# Designing a minibinder against a bacterial peroxiredoxin: what each mutation does at the interface

The target is a thioredoxin-dependent peroxiredoxin from Bacteria, a member of a family of enzymes that break down peroxides. The binder is an 84-residue helical minibinder. Every structure and every verdict on binding below is computed from a modelled interface, not measured, so whether any of these designs really binds is unknown.

Target sequence: MTSTQRSPTTGDQAPDFTLPAILDQNKTEGAFRLFDTLNKLNSGGVVLFFYPKDNTPGCTIEAIEFTENLEAFAKAGVMIIGISPDPIKMHHKFIDKQSLQVILVSDEEKTALEAYSVWVEKSMFGRKYMGVERSTFLINSKGTIAKAWRKVKVKGHVDEVLEAALAINV

Starting binder: GVEDVPDEELDNLPFDQQVEFMAVVRRKMLRKVRRKYPKYFRMLKRQVNAIKRRAIRKMKKNQKFPEILGNALEDFETLLDLLQ

In silico complex, binder last:
Amino acid sequence: MTSTQRSPTTGDQAPDFTLPAILDQNKTEGAFRLFDTLNKLNSGGVVLFFYPKDNTPGCTIEAIEFTENLEAFAKAGVMIIGISPDPIKMHHKFIDKQSLQVILVSDEEKTALEAYSVWVEKSMFGRKYMGVERSTFLINSKGTIAKAWRKVKVKGHVDEVLEAALAINV
Amino acid sequence: GVEDVPDEELDNLPFDQQVEFMAVVRRKMLRKVRRKYPKYFRMLKRQVNAIKRRAIRKMKKNQKFPEILGNALEDFETLLDLLQ
């Protein structure tokens, strides 16, 4: 069941959330609150990428490509945050297996997934099931969604996000 | 077909019938792979078979069949995303 409120899009204030996360390369666990992070920025912003499930092929490629580009994003003042419904324990395994360096947020209760309208009904072979619609949001330091990508196809996506991130302060 | 079976009915199927249901789903997955990506069929068939094997393992652990099926369908969707 989807919310009756419209889906967040470019120009909207990003929904806030506080959720468990793996916060750094030392695998420090803690609470990640989006607006605490944004409020510490003078410029730049945050990329939130929502993905269905740890250690699946598309999600692995997406997370690796974000990790490979972290220095370029950091030059633009942009942090990279991945979010899925997987538990923290699975995020630890995903980071270890793929040598990821992005922050990973655990949303088992679907709070952020629903707030961003990315917990959606899917269909395959006529059979309906709930899942994450792969989506990415570039959020500037004022908490405004500067660009939203929904129904993301992984190929070429990280390059598109980086291009948008480099433009956020120009 | 598989699209019409309610979750409650799926959950009530005996184990051997749940396995047969997964065999039908696997055949649908393979048919879609053959149609959309015939060049990569052999490689994708291995991945589809792995999805079914994981589903069967979860069924043997008494996890809820409708959840197992939904996860298998999502795994297949993410496999196809790799090829786009």

## How the starting design sits

Helix 4 of the binder carries most of the modelled interface. Its L73 and F76 cover the target's M124 and F125, while L82 rests against the target's P57 and I61. Between and around these are acids facing target bases: D75 pairs with K53, E74 and E77 with K122, and D81 with R134. Helix 2 adds K28, M29 and K32, all lying against the target's F125. At the other end, the target's R127 takes backbone H-bonds from the binder's V2 and V5 and a salt bridge from D7. One awkward spot is the binder's K58, which sits near the target's K53, like charge beside like.

Each round below is tried on the parent sequence, meaning the best design so far.

## Helix 4 over P52, K122 and F125

The first round is G70A, on helix 4. On the matter of G70A, predicted binding is essentially unaffected, and the parent sequence stays as it is. G70 has only marginal contact with the target's Y129, and A70 has the same. One extra methyl group at the edge of the interface probably changes too little to matter.

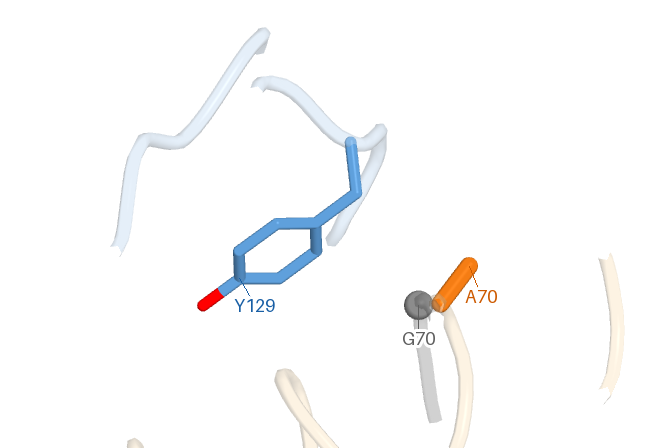
Close-up of G70A, old side chain in gray, new one in orange, and the target's Y129 in blue. Dashes in these pictures mark polar contacts in a single prediction; only those that persist from model to model count as bonds in the text.

The next round combines E74Y, F76R and L82K, all on helix 4. The triple mutant's predicted binding is greatly diminished, and the parent sequence is kept. Before the change, E74 touches P52 and Y129 and pairs with K122, F76 covers M124 and F125, and L82 sits on P57 and I61. Afterwards the model no longer places the binder reliably, so no new contacts can be read. A likely reason is that the set removes an acid facing a lysine and puts positive charges where greasy side chains were, though the three can't be separated.

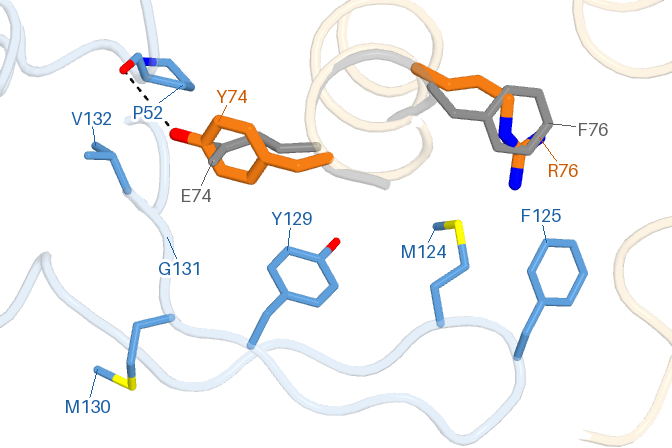
Close-up of E74Y and F76R, with the target's P52, M124, F125, Y129, M130, G131 and V132 drawn.

## Helices 1 and 2, around R127 and F125

Now L10V, on helix 1. Following L10V, the modelled complex shows about the same binding, so the parent sequence stands. Position 10 only grazes the target's R127 with either side chain. Around it, E3 gives up its contact with G126 for a backbone H-bond to R127, F21 comes to rest on R127, and L69 and L73 let go of it. These shifts may roughly cancel.

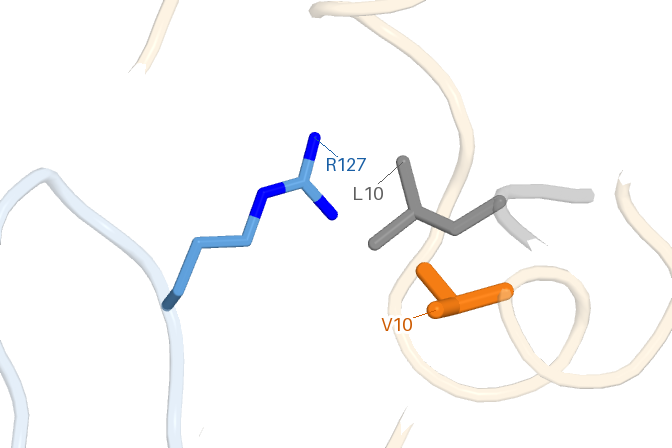
Close-up of L10V, with the target's R127 drawn.

M29I is a single mutation on helix 2. Its predicted effect is unfavorable for binding, and it isn't carried forward. Both M29 and I29 lie against the target's F125. Elsewhere E3 and F21 gain contacts with R127, while E3 loses G126, K32 loses F125 and L69 loses R127. The contact changes don't clearly explain the drop; isoleucine's shorter reach may fill the space over F125 less well.

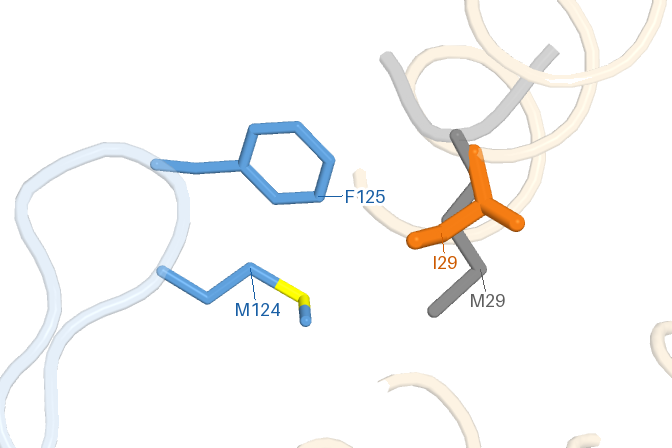
Close-up of M29I, with the target's M124 and F125 drawn.

K28Y, E77R and Q84A come together, spanning helix 2, helix 4 and the C-terminal end. On the matter of this trio, binding is predicted to suffer badly, and the parent sequence remains. In the parent, K28 touches F125, Q84 bonds to and touches K153, and E77 does the most: it lies along K122 and M124, forms a salt bridge with K122 and H-bonds to Y129. With all three changed, there is no dependable placement. E77R would set an arginine facing the target's lysine, a plausible source of repulsion, but the trio doesn't isolate it.

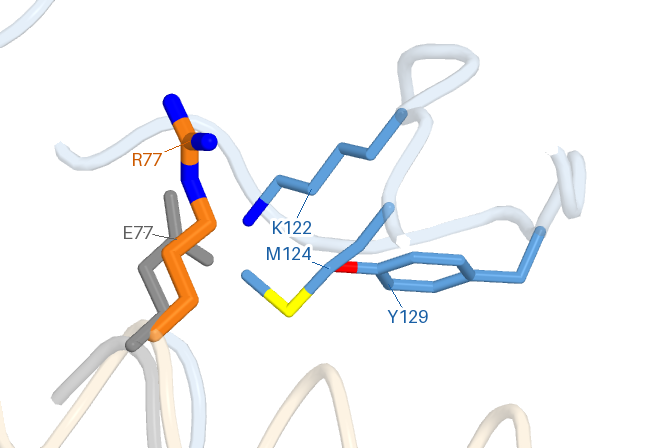
Close-up of E77R, with the target's K122, M124 and Y129 drawn.

E3T, D7E and K28W are also tried as a set, near the N-terminus and on helix 2. For this mutant, predicted target binding is strongly diminished, and none of the three is kept. Originally E3 rests on G126, D7 pairs with R127 and K28 touches F125. The variant has no trustworthy pose to compare. D7E keeps its negative charge, so loss of charge at position 7 can't be the reason, and the contacts don't say which change is at fault.

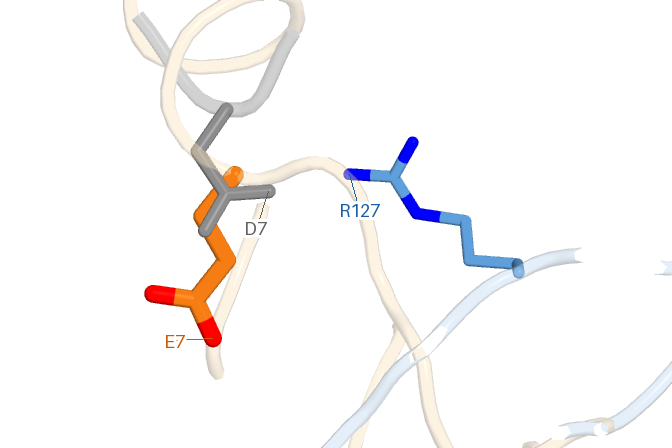
Close-up of D7E, the variant laid onto the earlier design's pose, with the target's R127 drawn.

Position 29 comes up again with M29F. Following M29F, the modelled complex shows essentially unchanged binding, and M29 stays in the parent sequence. F29 reaches M124 as well as F125, and E74 picks up G131, while K32 loses F125. Phenylalanine is large and greasy like methionine, which would fit with it being tolerated where the shorter isoleucine is not.

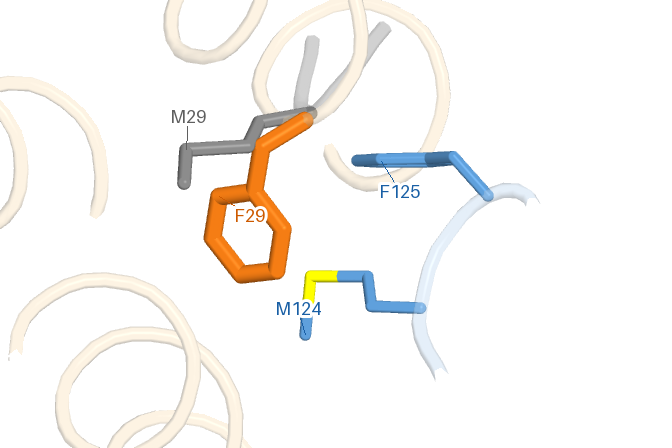
Close-up of M29F, with the target's M124 and F125 drawn.

## The outer stretch of helix 4, from P52 to R134

T78L is a single mutation on helix 4. Its predicted effect is strongly favorable for binding, and L78 joins the parent sequence. T78 touches only the target's P52; L78 covers P52 and T56. The larger, greasier side chain probably buries more surface here.

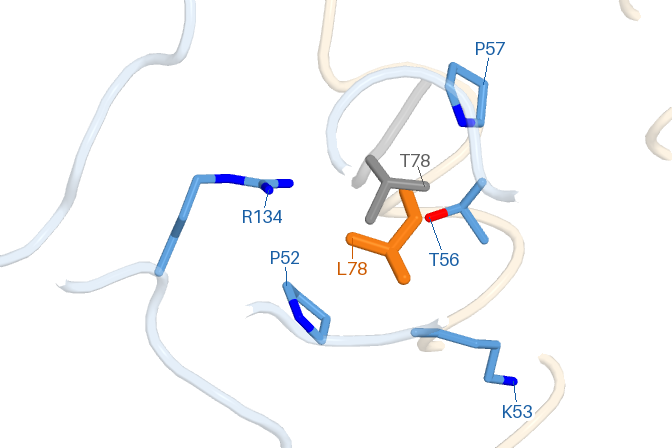
Close-up of T78L, with the target's P52, K53, T56, P57 and R134 drawn.

Next is E77D, made with L78 in place. On the matter of E77D, binding is predicted to suffer severely, so E77 stays. E77 lies along K122, pairs with it and H-bonds to Y129. The aspartate version has no reliable pose. Charge is the same and only length differs, so the shorter side chain may be unable to serve both K122 and Y129.

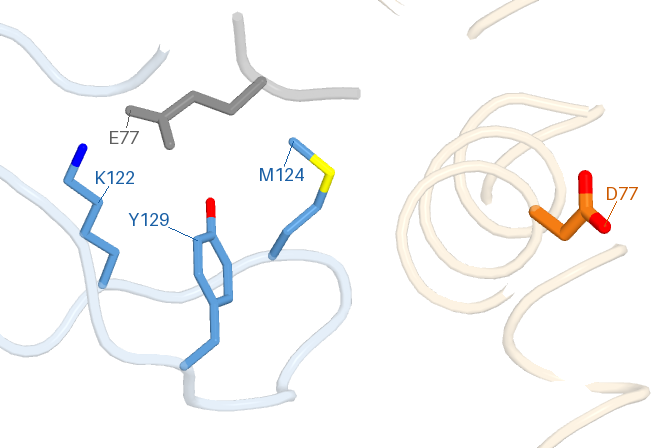
Close-up of E77D, the variant laid onto the earlier design's pose, with the target's K122, M124 and Y129 drawn.

V25Y, L78F and D81N go in together, the first on helix 2 and the others on helix 4. The predicted target binding of this mutant is greatly diminished, and the parent sequence is unchanged. Y25 gains contact with F125 and R127, and F78 touches K53 besides P52 and T56. Against that, N81 loses the salt bridge D81 makes with R134, L73 comes off F125 and F76 off M124. Losing the charge opposite R134 is a reasonable suspect, but the set leaves it unproven.

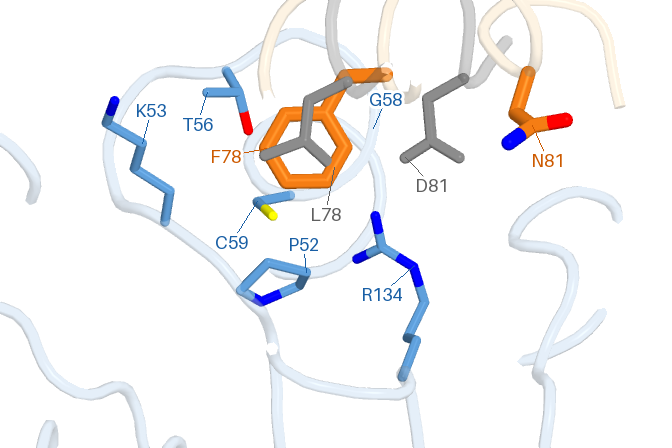
Close-up of L78F and D81N, with the target's P52, K53, T56, G58, C59 and R134 drawn.

D81E changes position 81 alone. Following D81E, the modelled complex shows improved binding, and E81 joins L78 in the parent sequence. Both acids form a salt bridge with the target's R134, so the listed contact doesn't explain the gain. Glutamate's extra length may simply suit the distance better.

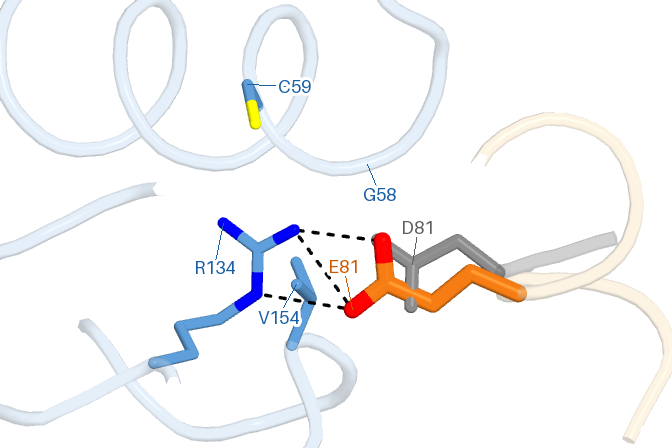
Close-up of D81E, with the target's G58, C59, R134 and V154 drawn.

## Helix 2 and the loop before helix 4

K32F swaps a charged side chain on helix 2 for an aromatic one. The predicted effect is neutral for binding, and K32 stays for now. Both side chains lie against the target's F125. The aromatic ring suits a greasy neighbor, but the lysine's carbon chain may already cover it adequately.

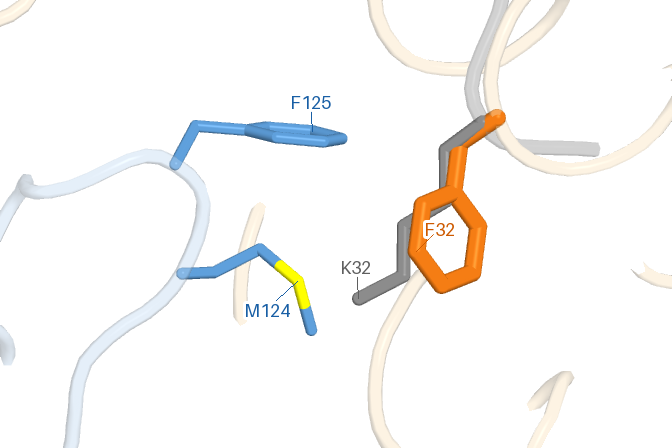
Close-up of K32F, with the target's M124 and F125 drawn.

V25Y now appears by itself. On the matter of V25Y, predicted binding is about unaffected, and V25 is retained. V25 has no lasting contact with the target, while Y25 touches F125 and R127 and H-bonds to R127. In exchange, L73 loses M124 and F125, and F76 loses F125. New contacts at the edge seem to be paid for in the greasy center. This also suggests that V25Y alone doesn't account for the earlier triple's loss.

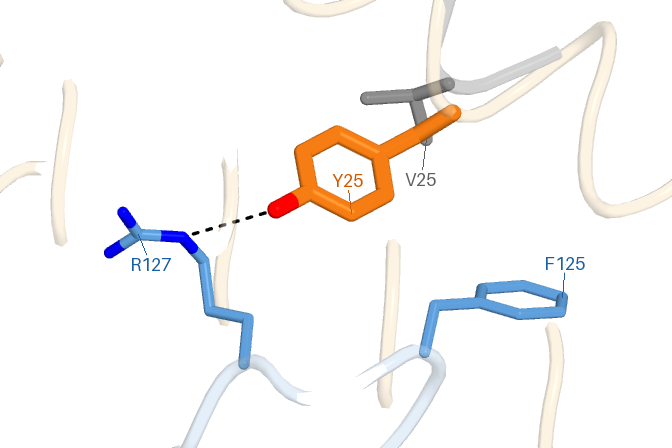
Close-up of V25Y, with the target's F125 and R127 drawn.

K64G sits in the loop before helix 4. Predicted target binding is preserved in this mutant, and K64 stays. Neither side chain holds any contact with the target, which fits the flat result.

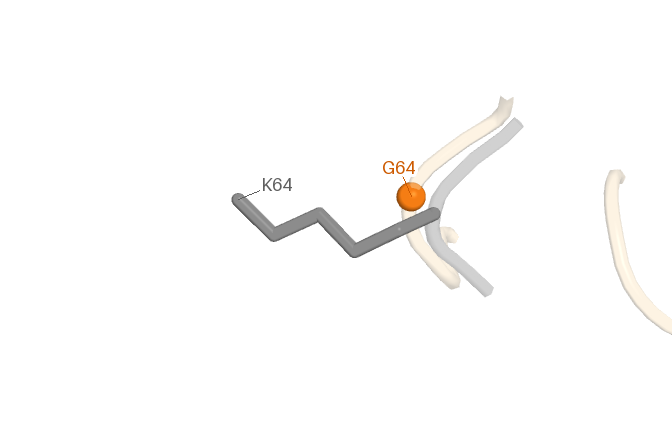
Close-up of K64G, where no target residue is close enough to be drawn.

## From R127 to P57, and the middle of helix 4

D7N, K32F and L82P are combined, touching helices 1, 2 and 4. Following these mutations, the modelled complex shows improved binding, and all three enter the parent sequence. N7 replaces the salt bridge to R127 with an H-bond, F32 stays on F125, and P82 keeps P57 but loses G58 and I61. E3 trades G126 for a backbone H-bond to R127, and F21 settles on R127. K32F was neutral alone, so the gain probably depends on D7N, L82P or the combination; the contacts don't settle which.

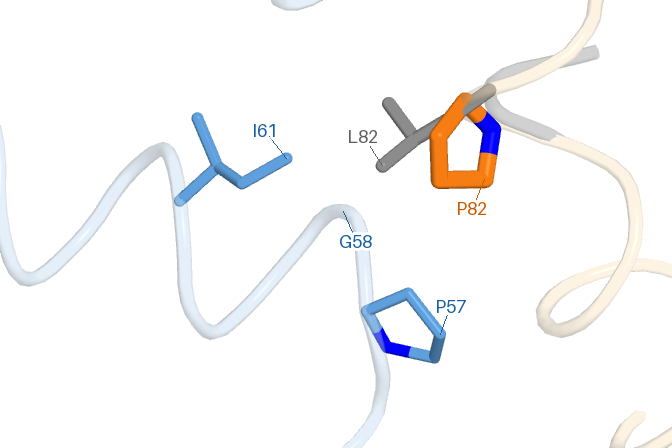
Close-up of L82P, with the target's P57, G58 and I61 drawn.

L69H is a single mutation in helix 4. Its predicted effect is strongly unfavorable for binding, and L69 stays. L69 lies against the target's R127, but H69 comes with no dependable pose. Histidine is more polar and can carry a positive charge, so it may be a poor neighbor for an arginine.

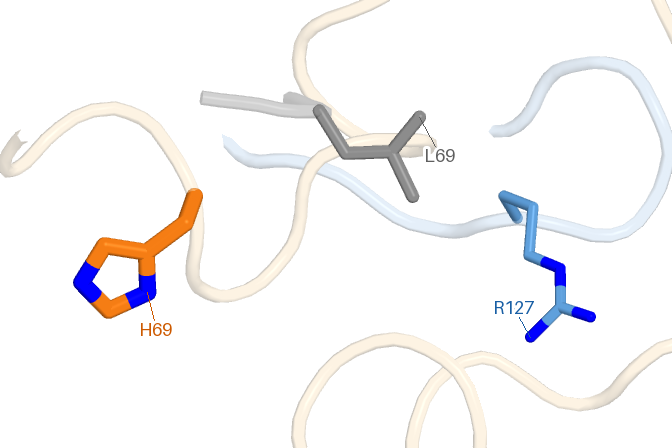
Close-up of L69H, the variant laid onto the earlier design's pose, with the target's R127 drawn.

The overall best is therefore the parent sequence from the D7N, K32F and L82P round, which also carries T78L and D81E. It is predicted to bind far better than the starting design.

Final binder: GVEDVPNEELDNLPFDQQVEFMAVVRRKMLRFVRRKYPKYFRMLKRQVNAIKRRAIRKMKKNQKFPEILGNALEDFELLLEPLQ

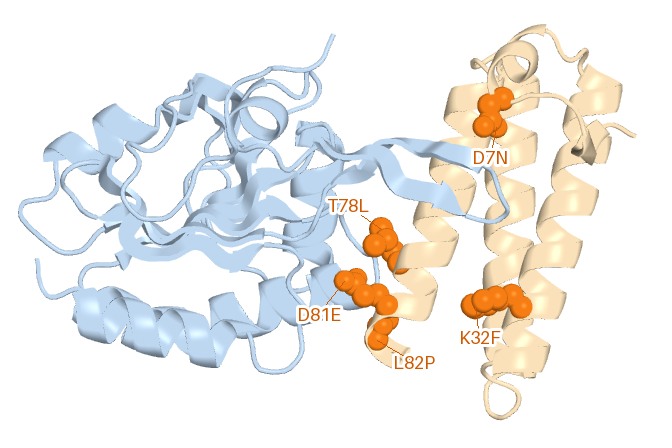
The whole final complex, target in pale blue and binder in pale orange, with the side chains that differ from the start as orange spheres.

## What this target wants from a binder

The predictions favor a greasy core flanked by well-placed acids. L73 and F76 cover the target's M124 and F125, though L73 is never varied and F76 is replaced only within a failing set. Position 29 favors a long or large greasy side chain, methionine or phenylalanine over isoleucine. Position 78 favors leucine over threonine against P52 and T56; phenylalanine there is tested only in a losing set. Position 69 favors leucine over histidine beside R127.

Among the acids, length matters as well as charge. Position 77 favors glutamate over aspartate, facing K122 and Y129, while position 81 favors glutamate over aspartate, facing R134. D75, opposite K53, is untested but worth keeping. At position 7, asparagine appears in a winning set and glutamate in a losing one, so the preference remains open, as does proline over leucine at 82.

Positions 10, 25, 64 and 70 look tolerant of the single changes tried, and 32 accepts lysine or phenylalanine. What the predictions advise against is positive charge facing K122 or replacing the greasy contacts, and edge contacts bought by loosening L73 and F76.